Swapping Residues in an Antibody Against an Asp23/Gls24 Family Protein

The target was an Asp23/Gls24 family envelope stress response protein from Actinomycetes, or possibly one domain of it: MSSINPQPHLIDGVDVPGVAEAVRACPGVADLDEGLAGSVVSYLPGSRVPGVRVDAERVTVQIRAQWGVPVAELGRHVRAAVSPLVGGRTVDVVVSDIDTPASDGADSPGAG

The starting antibody Fv paired heavy (HC) and light (LC) variable domains, each numbered sequentially: VH: EVQLVESGGGLVQPGGSLRLSCAASGYTFSTYAINWVRQAPGKGLEWMGWILAASGTTIYADSVKGRFTFSLDTSKSTAYLQMNSLRAEDTAVYYCARIRFARGMQYWGQGTLVTVSS VL: DIQMTQSPSSLSASVGDRVTITCKASQNVYSVLAWYQQKPGKAPKALIYSASSLQSGVPYRFSGSGSGTDFTLTISSLQPEDFATYYCQQSWRMHTTFGQGTKVEIK

Predicted structure:
Amino acid sequence: MSSINPQPHLIDGVDVPGVAEAVRACPGVADLDEGLAGSVVSYLPGSRVPGVRVDAERVTVQIRAQWGVPVAELGRHVRAAVSPLVGGRTVDVVVSDIDTPASDGADSPGAG
Amino acid sequence: EVQLVESGGGLVQPGGSLRLSCAASGYTFSTYAINWVRQAPGKGLEWMGWILAASGTTIYADSVKGRFTFSLDTSKSTAYLQMNSLRAEDTAVYYCARIRFARGMQYWGQGTLVTVSS
Amino acid sequence: DIQMTQSPSSLSASVGDRVTITCKASQNVYSVLAWYQQKPGKAPKALIYSASSLQSGVPYRFSGSGSGTDFTLTISSLQPEDFATYYCQQSWRMHTTFGQGTKVEIK
């Protein structure tokens, strides 16, 4: 009979799905972004969370911004939303991409 | 396919209480916030607040703060709206909607009617 | 809270007409504005996000424009199925707000 951890999916005490959710709830964030090399990502049992990386002293959050938003203010909003969730770690916010306006629905995430 | 289904609406007297449910399916429940939006007969849409499905963090509109509570049962992929101290002006169709803030409220339930009348 | 004011409150138009609905925010919401369509007895349907981006499956006769405080939804050639009420919504602030709605009636 195996013991199963009933805790949220934690990496070094950080609820990574909770961080990702808080980031996606920030006004002006289009999505989390793992980058071309996939270097900002967290691996959990049975899943992966792009755009969140937990290190000993910091959590890195990498995002794609909506077009037309003030990137500096967006960064501050994301940092403020994430900081309570990371156990005293520094939060680095990287805006790695900016959405382009979609004209024909080709970029819709809800297709399907 | 993504589906949201509200239930629990009905007739209730002023001062009463009612709990609405929003059962979600077709997606990973913890990935998106659930919004509550209501619409009084003949009126426009009124945002009531949201709850984050993973953390349970809530934000309430001023009009419902203190009287209404959002909650979750993640094992059932269901959000709840507890309404207390109901007033006639709370009469409305109540919707839940899944939101990713960058993309708006793409998926809505069919709505459930709450009538507050003596 | 950011107030969203739509104009006009209602309008009548004929099939084939170009229809324009405006939405004005009381504060800068940048491009973080959505448009919804609601038919009687139905839940709202998302049309536009980020001021000008069409939701999947929305006909190309719908378009959005604007940024900051002034936004426009345009229907380039009104069809019978476009009889509905239209709402704008800002989501730049977490206390998101809807406009009061614009009812489009077929003449």

All structures and outcomes here were computed, with each effect inferred by comparing predicted interfaces, and nothing was measured.

Round 1. HC Leu52→Gln was predicted to weaken binding greatly relative to the starting design, our initial reference. In CDR-H2, the leucine had rested against Glu21 and Ala22 on a target helix. Glutamine offered a polar amide in place of that hydrocarbon surface, which may have spoiled the packing, but the variant had no reliable pose to inspect.

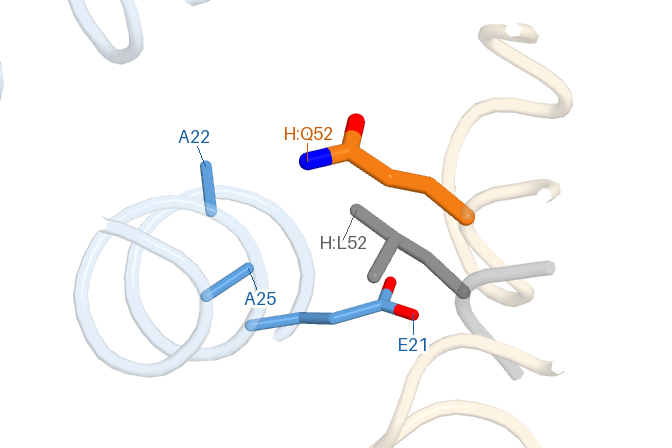
HC Leu52→Gln is shown beside target Glu21, Ala22 and Ala25, with the old side chain gray, the new one orange and target residues blue. Dashes in these pictures mark polar contacts in a single prediction; only those that persist from model to model count as bonds in the text.

Round 2. HC Leu52→Arg with LC Met94→Phe came out far behind in the prediction. The methionine, in CDR-L3, had lain against target Pro27, and the model could no longer place the antibody with confidence. A charge at HC 52 or a rigid ring at LC 94 could each have disturbed a nonpolar contact.

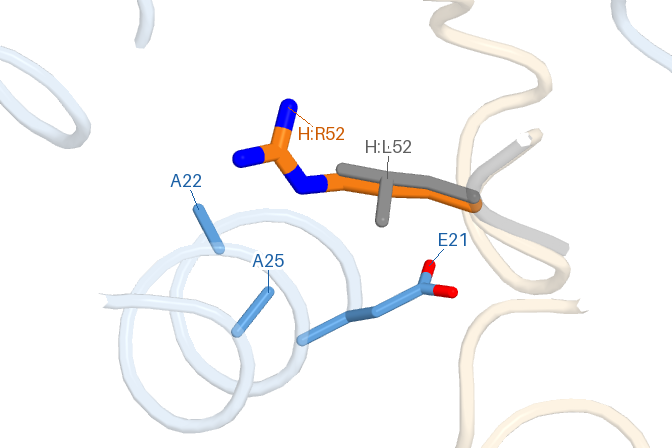
HC Leu52→Arg appears with target Glu21, Ala22 and Ala25.

Round 3. HC Arg100→Lys, in CDR-H3, was expected to enhance affinity and became the reference. Arginine had formed a salt bridge with target Asp31, whereas lysine only grazed that residue. The antibody shifted, and LC Leu54 gained a backbone-to-backbone hydrogen bond with target Ala102. Perhaps the smaller charged group allowed a better overall seating, worth more than the salt bridge.

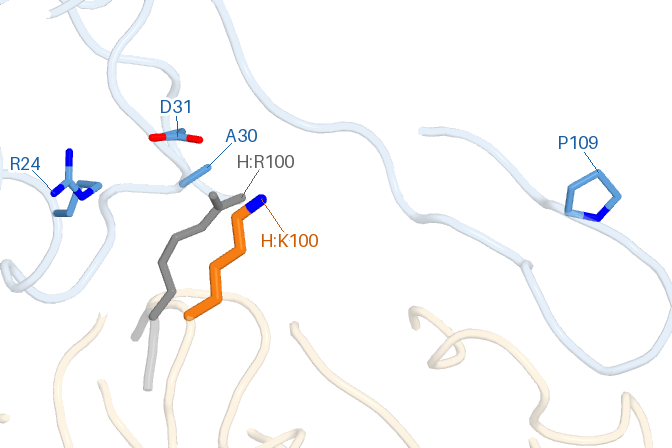
HC Arg100→Lys is drawn among target Arg24, Ala30, Asp31 and Pro109.

Round 4. Together, HC Ala54→Leu, LC Ser31→Asn and LC Ser50→His were expected to hurt badly. The alanine's backbone had hydrogen-bonded to target Glu21. On the light chain, Ser31 in CDR-L1 had brushed target Trp67 and Gly68, and Ser50 in CDR-L2 had hydrogen-bonded to target Gln66. All three replacements added bulk, but no dependable pose emerged to show which mattered.

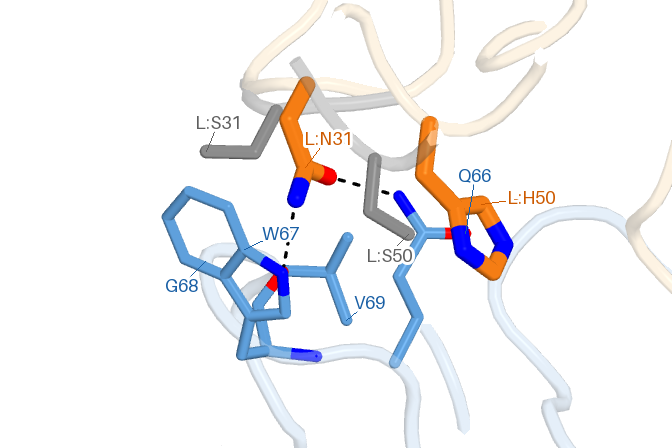
LC Ser31→Asn and LC Ser50→His are shown by the target loop from Gln66 to Val69.

Round 5. HC Thr57→Ile, LC Ser31→Asn and LC Ser50→His were predicted to weaken binding sharply. Locally, things looked attractive. Isoleucine reached target Leu85, where threonine had made no lasting contact. Asparagine hydrogen-bonded to the backbone of target Trp67 and packed on Gly68, while histidine kept the bond to Gln66 and added packing.

But the antibody moved. HC Thr31, Leu52 and Ala54 gained packing on the target helix, while HC Ser55 lost its hydrogen bond to Glu21, and HC Phe101 and Ala102 came away from target Ala25 and Ala30. Those losses may have outweighed the gains.

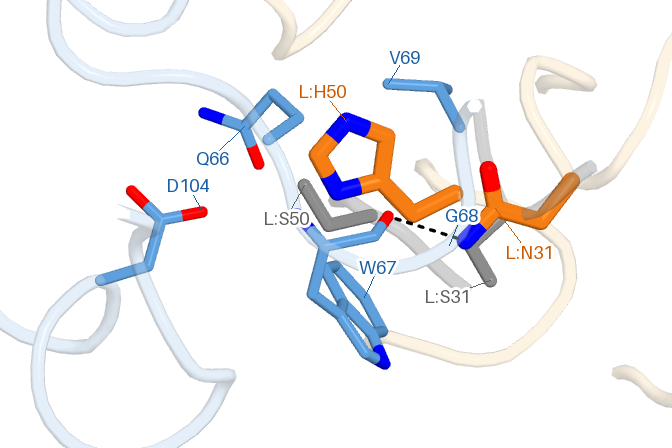
LC Ser31→Asn and LC Ser50→His appear near target Gln66, Trp67, Gly68 and Asp104.

Round 6. The pair LC Ser31→Asn and LC Ser50→His also fell far behind the reference in the prediction. Where the serines had met the target's Gln66 to Gly68 loop, there was now no trustworthy pose. So these two swaps were enough for a large loss without any accompanying heavy-chain change, possibly by crowding that loop.

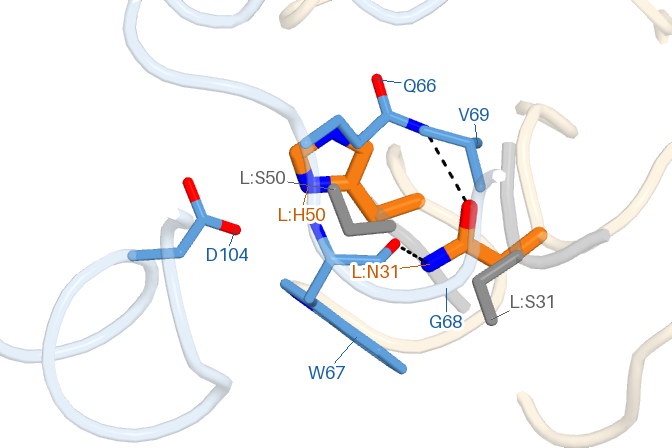
Target Gln66, Trp67, Gly68 and Val69 are drawn with LC Ser31→Asn and LC Ser50→His.

Round 7. A large drop in affinity was expected from LC Ser31→Asn with LC Ser91→Tyr. Ser91, in CDR-L3, had only skimmed target Pro27. Tyrosine can pack well against proline, but it needs much more room than serine. The predicted complex was too uncertain to separate its effect from the asparagine's.

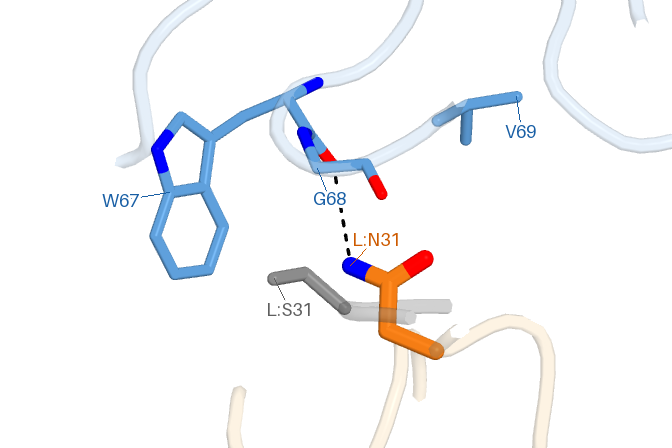
LC Ser31→Asn is shown next to target Trp67, Gly68 and Val69.

Round 8. Pairing HC Thr57→Ile with LC Ser31→Asn was expected to hurt severely, and it gave no convincing pose. Since Thr57 had held no steady target contact, suspicion fell on the asparagine, common to every loss since round 4. The spot beside target Trp67 and Gly68 might have suited only a small side chain.

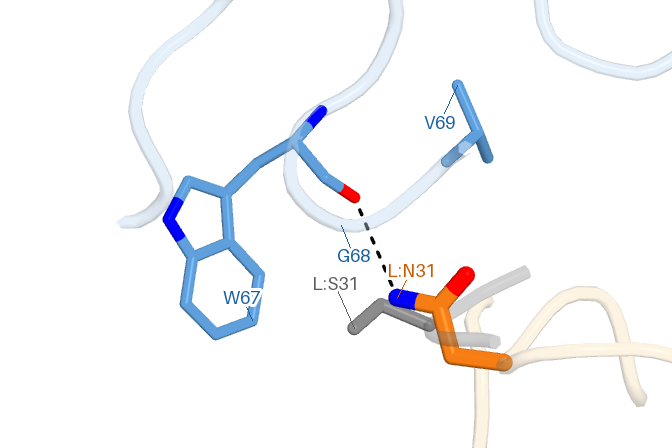
Target Trp67, Gly68 and Val69 accompany LC Ser31→Asn in this view.

Round 9. HC Ala54→Leu, LC Ser50→His and LC Leu54→Gln came out far behind in the prediction. The new HC leucine kept the backbone bond to target Glu21 and packed on Pro17 and Glu21. Histidine traded the serine's bond to target Gln66 for packing on Gln66 and Trp67 and hydrogen bonding to Trp67.

However, LC Gln54 lacked the leucine's backbone bond to target Ala102, and LC Ser53 lost its bond there too. In the shifted pose, HC Ser55 again let go of Glu21 and HC Ala102 left target Ala30. As in round 5, local gains seemed to come at the expense of existing contacts.

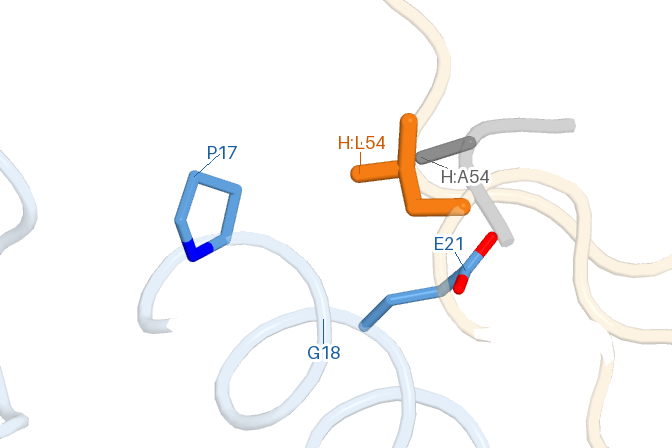
HC Ala54→Leu is drawn with target Pro17, Gly18 and Glu21.

Round 10. The prediction put LC Ser31→Asn, LC Ser50→His and LC Ser91→Tyr far behind the reference. Three serines, near target Trp67, Gln66 and Pro27 respectively, had given way to larger residues, and the model settled on no credible arrangement. Combining the swaps of rounds 6 and 7 rescued neither pair.

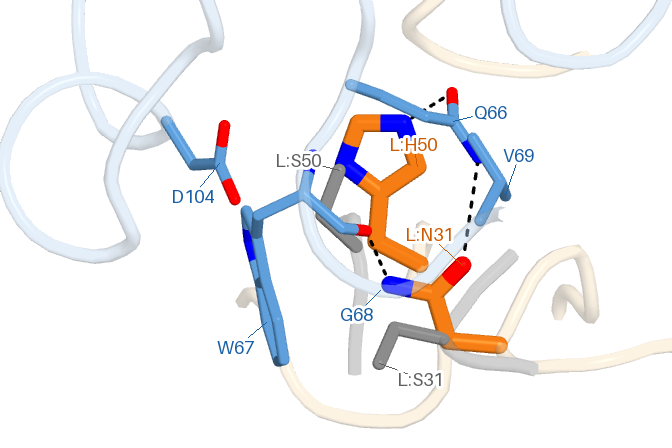
LC Ser31→Asn and LC Ser50→His are seen with target Gln66 through Val69 and Asp104.

Round 11. HC Ala53→Thr, HC Ala54→Leu and LC Ser50→His were predicted to strengthen binding, and all three entered the reference. Both HC positions kept their backbone bonds to target Glu21, and the leucine added packing on Pro17 and Glu21. Histidine preserved the hydrogen bond to target Gln66, packed against it, and bonded through its backbone to Trp67.

As the pose adjusted, LC Tyr30 gained packing on target Val69, and the retained LC Ser31 bonded to the Trp67 backbone. HC Ala102 lost contact with target Gln66, and LC Ser53 and Leu54 parted from target Ala102. Unlike in round 9, HC Ser55 held on to Glu21. That earlier variant had differed at both HC 53 and LC 54, so the threonine could not take sole credit.

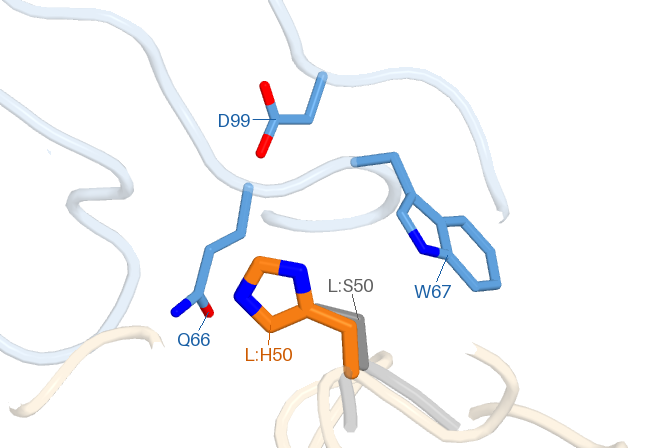
LC Ser50→His is shown alongside target Gln66, Trp67 and Asp99.

Round 12. HC Leu54→Pro with HC Ser55→Ala was expected to reduce affinity greatly. Both original residues had hydrogen-bonded to target Glu21 through their backbones, and the serine through its side chain too. Proline lacks a backbone NH and alanine lacks a hydroxyl, so the pair probably stripped donors from the carboxylate. No firm pose was available to confirm this.

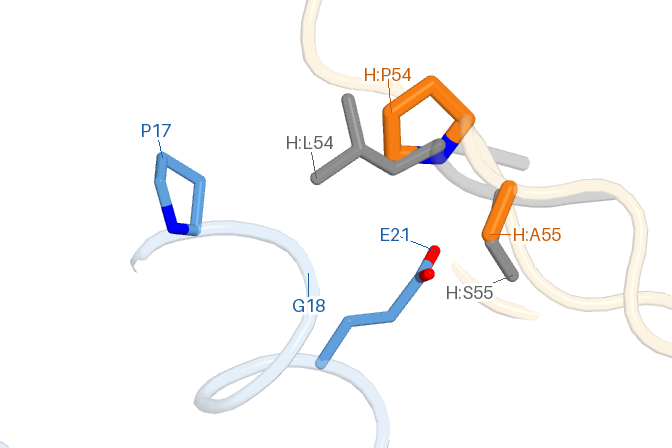
HC Leu54→Pro and HC Ser55→Ala are laid onto the earlier design's pose, near target Pro17, Gly18 and Glu21.

Round 13. Much weaker binding was predicted for HC Leu52→Phe with LC Tyr49→Asn, and the binding mode became uncertain. The leucine had packed on target Glu21, while the tyrosine, a framework residue, had only grazed target Gly105. Phenylalanine kept HC 52 nonpolar, so shape may have mattered there as well, though removing the framework ring could also have unsettled nearby loops.

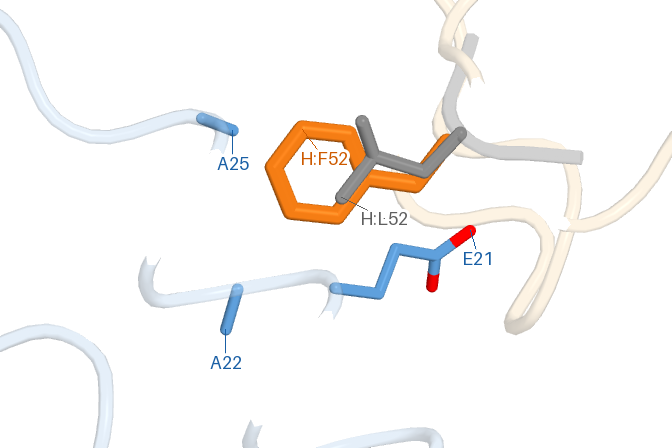
HC Leu52→Phe is overlaid on the earlier design's pose, with target Glu21, Ala22 and Ala25.

Round 14. HC Leu54→Gln with LC Gln55→Ser was expected to reduce affinity, though less drastically than the previous pair. The new glutamine kept the leucine's contacts, added packing on target Asp15 and Gly18, and hydrogen-bonded to Asp15. Meanwhile, LC 55 lost its faint touch on target Gly105, the pose shifted, and LC His50 lost its backbone bond to Trp67. Burying a polar amide may have cost more than it returned, but the two swaps were not separated.

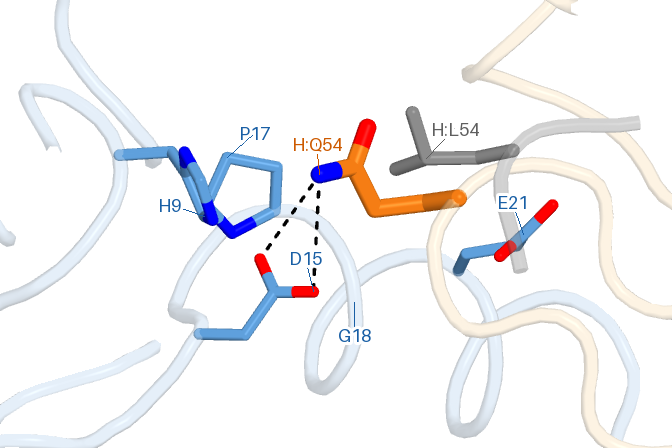
HC Leu54→Gln appears among target His9, Asp15, Pro17, Gly18 and Glu21.

Round 15. HC Thr57→Ile with LC Leu54→Gln came out ahead in the prediction and became the reference. Isoleucine just reached target Leu85, where threonine had lacked a steady contact, and glutamine gave up the leucine's marginal contact with target Gly105. Such small changes did not explain the gain. Both swaps had appeared in earlier losses, but LC 54 now had no bond to target Ala102 to lose, which may have made it more tolerant.

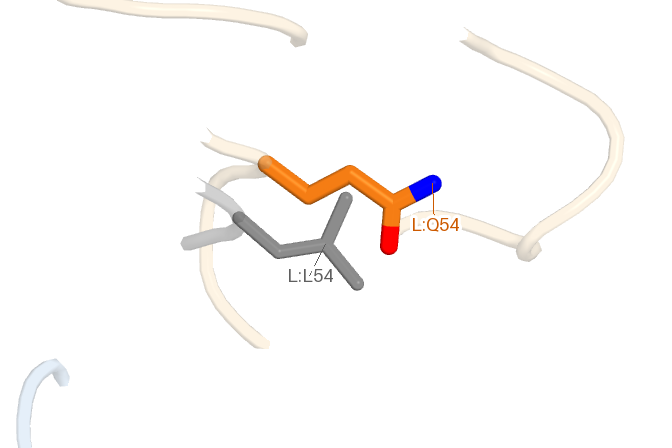
LC Leu54→Gln is shown with no target residue close enough to be drawn.

Round 16. HC Leu52→Thr with HC Ile57→Tyr was expected to hurt substantially, and the model found no secure placement. The shorter, more polar threonine may have lost the leucine's packing on target Glu21, while tyrosine put a bulky ring where isoleucine had brushed target Leu85. Either could have been responsible.

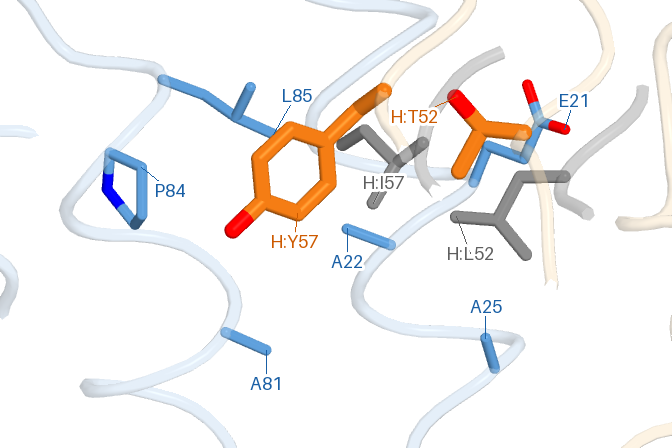
HC Leu52→Thr and HC Ile57→Tyr are drawn with target Glu21, Ala22, Ala25, Ala81, Pro84 and Leu85.

The best design was the reference from round 15, carrying HC Thr53, Leu54, Ile57 and Lys100 with LC His50 and Gln54. It had a confidently modelled interface and came out far ahead of the start in the prediction.

Its sequence was: VH: EVQLVESGGGLVQPGGSLRLSCAASGYTFSTYAINWVRQAPGKGLEWMGWILTLSGITIYADSVKGRFTFSLDTSKSTAYLQMNSLRAEDTAVYYCARIKFARGMQYWGQGTLVTVSS VL: DIQMTQSPSSLSASVGDRVTITCKASQNVYSVLAWYQQKPGKAPKALIYHASSQQSGVPYRFSGSGSGTDFTLTISSLQPEDFATYYCQQSWRMHTTFGQGTKVEIK

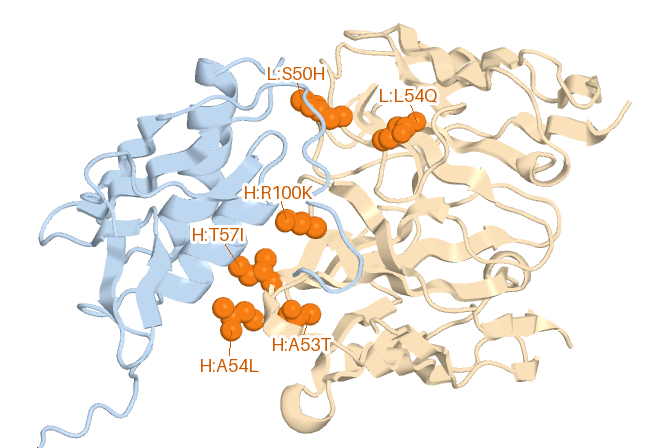
The whole final complex is shown with the target pale blue, the binder pale orange and the side chains that differ from the start as orange spheres.

So what did this target want? The predictions favored a CDR-H2 wrapped around target Glu21, with hydrogen bonds from the backbone of HC 53 to 55 and the hydroxyl of HC Ser55. They favored leucines at HC 52 and 54 for packing on Glu21, the latter also covering Pro17. In CDR-H3, nonpolar HC Phe101 lay on target Arg24 and Ala25 and HC Ala102 on target Ala30, while lysine was preferred to arginine at HC 100.

On the light chain, the favored design used rings and nonpolar surfaces. LC Trp92 spanned target Pro27, Val69, Pro70, Glu73 and His77, with LC Tyr30 on Pro70, LC Met94 on Pro27 and LC His50 on Gln66. LC Arg93 supplied a positive partner for target Glu73. Of these, only the histidine came from a swap, and its benefit depended on the accompanying changes.

The predictions argued against replacing HC Leu52, removing donors around target Glu21, or introducing LC Asn31 or Tyr91, although only HC Leu52→Gln among these was tested alone. Above all, they favored new contacts that left the existing hold on Glu21 and the Gln66 loop intact.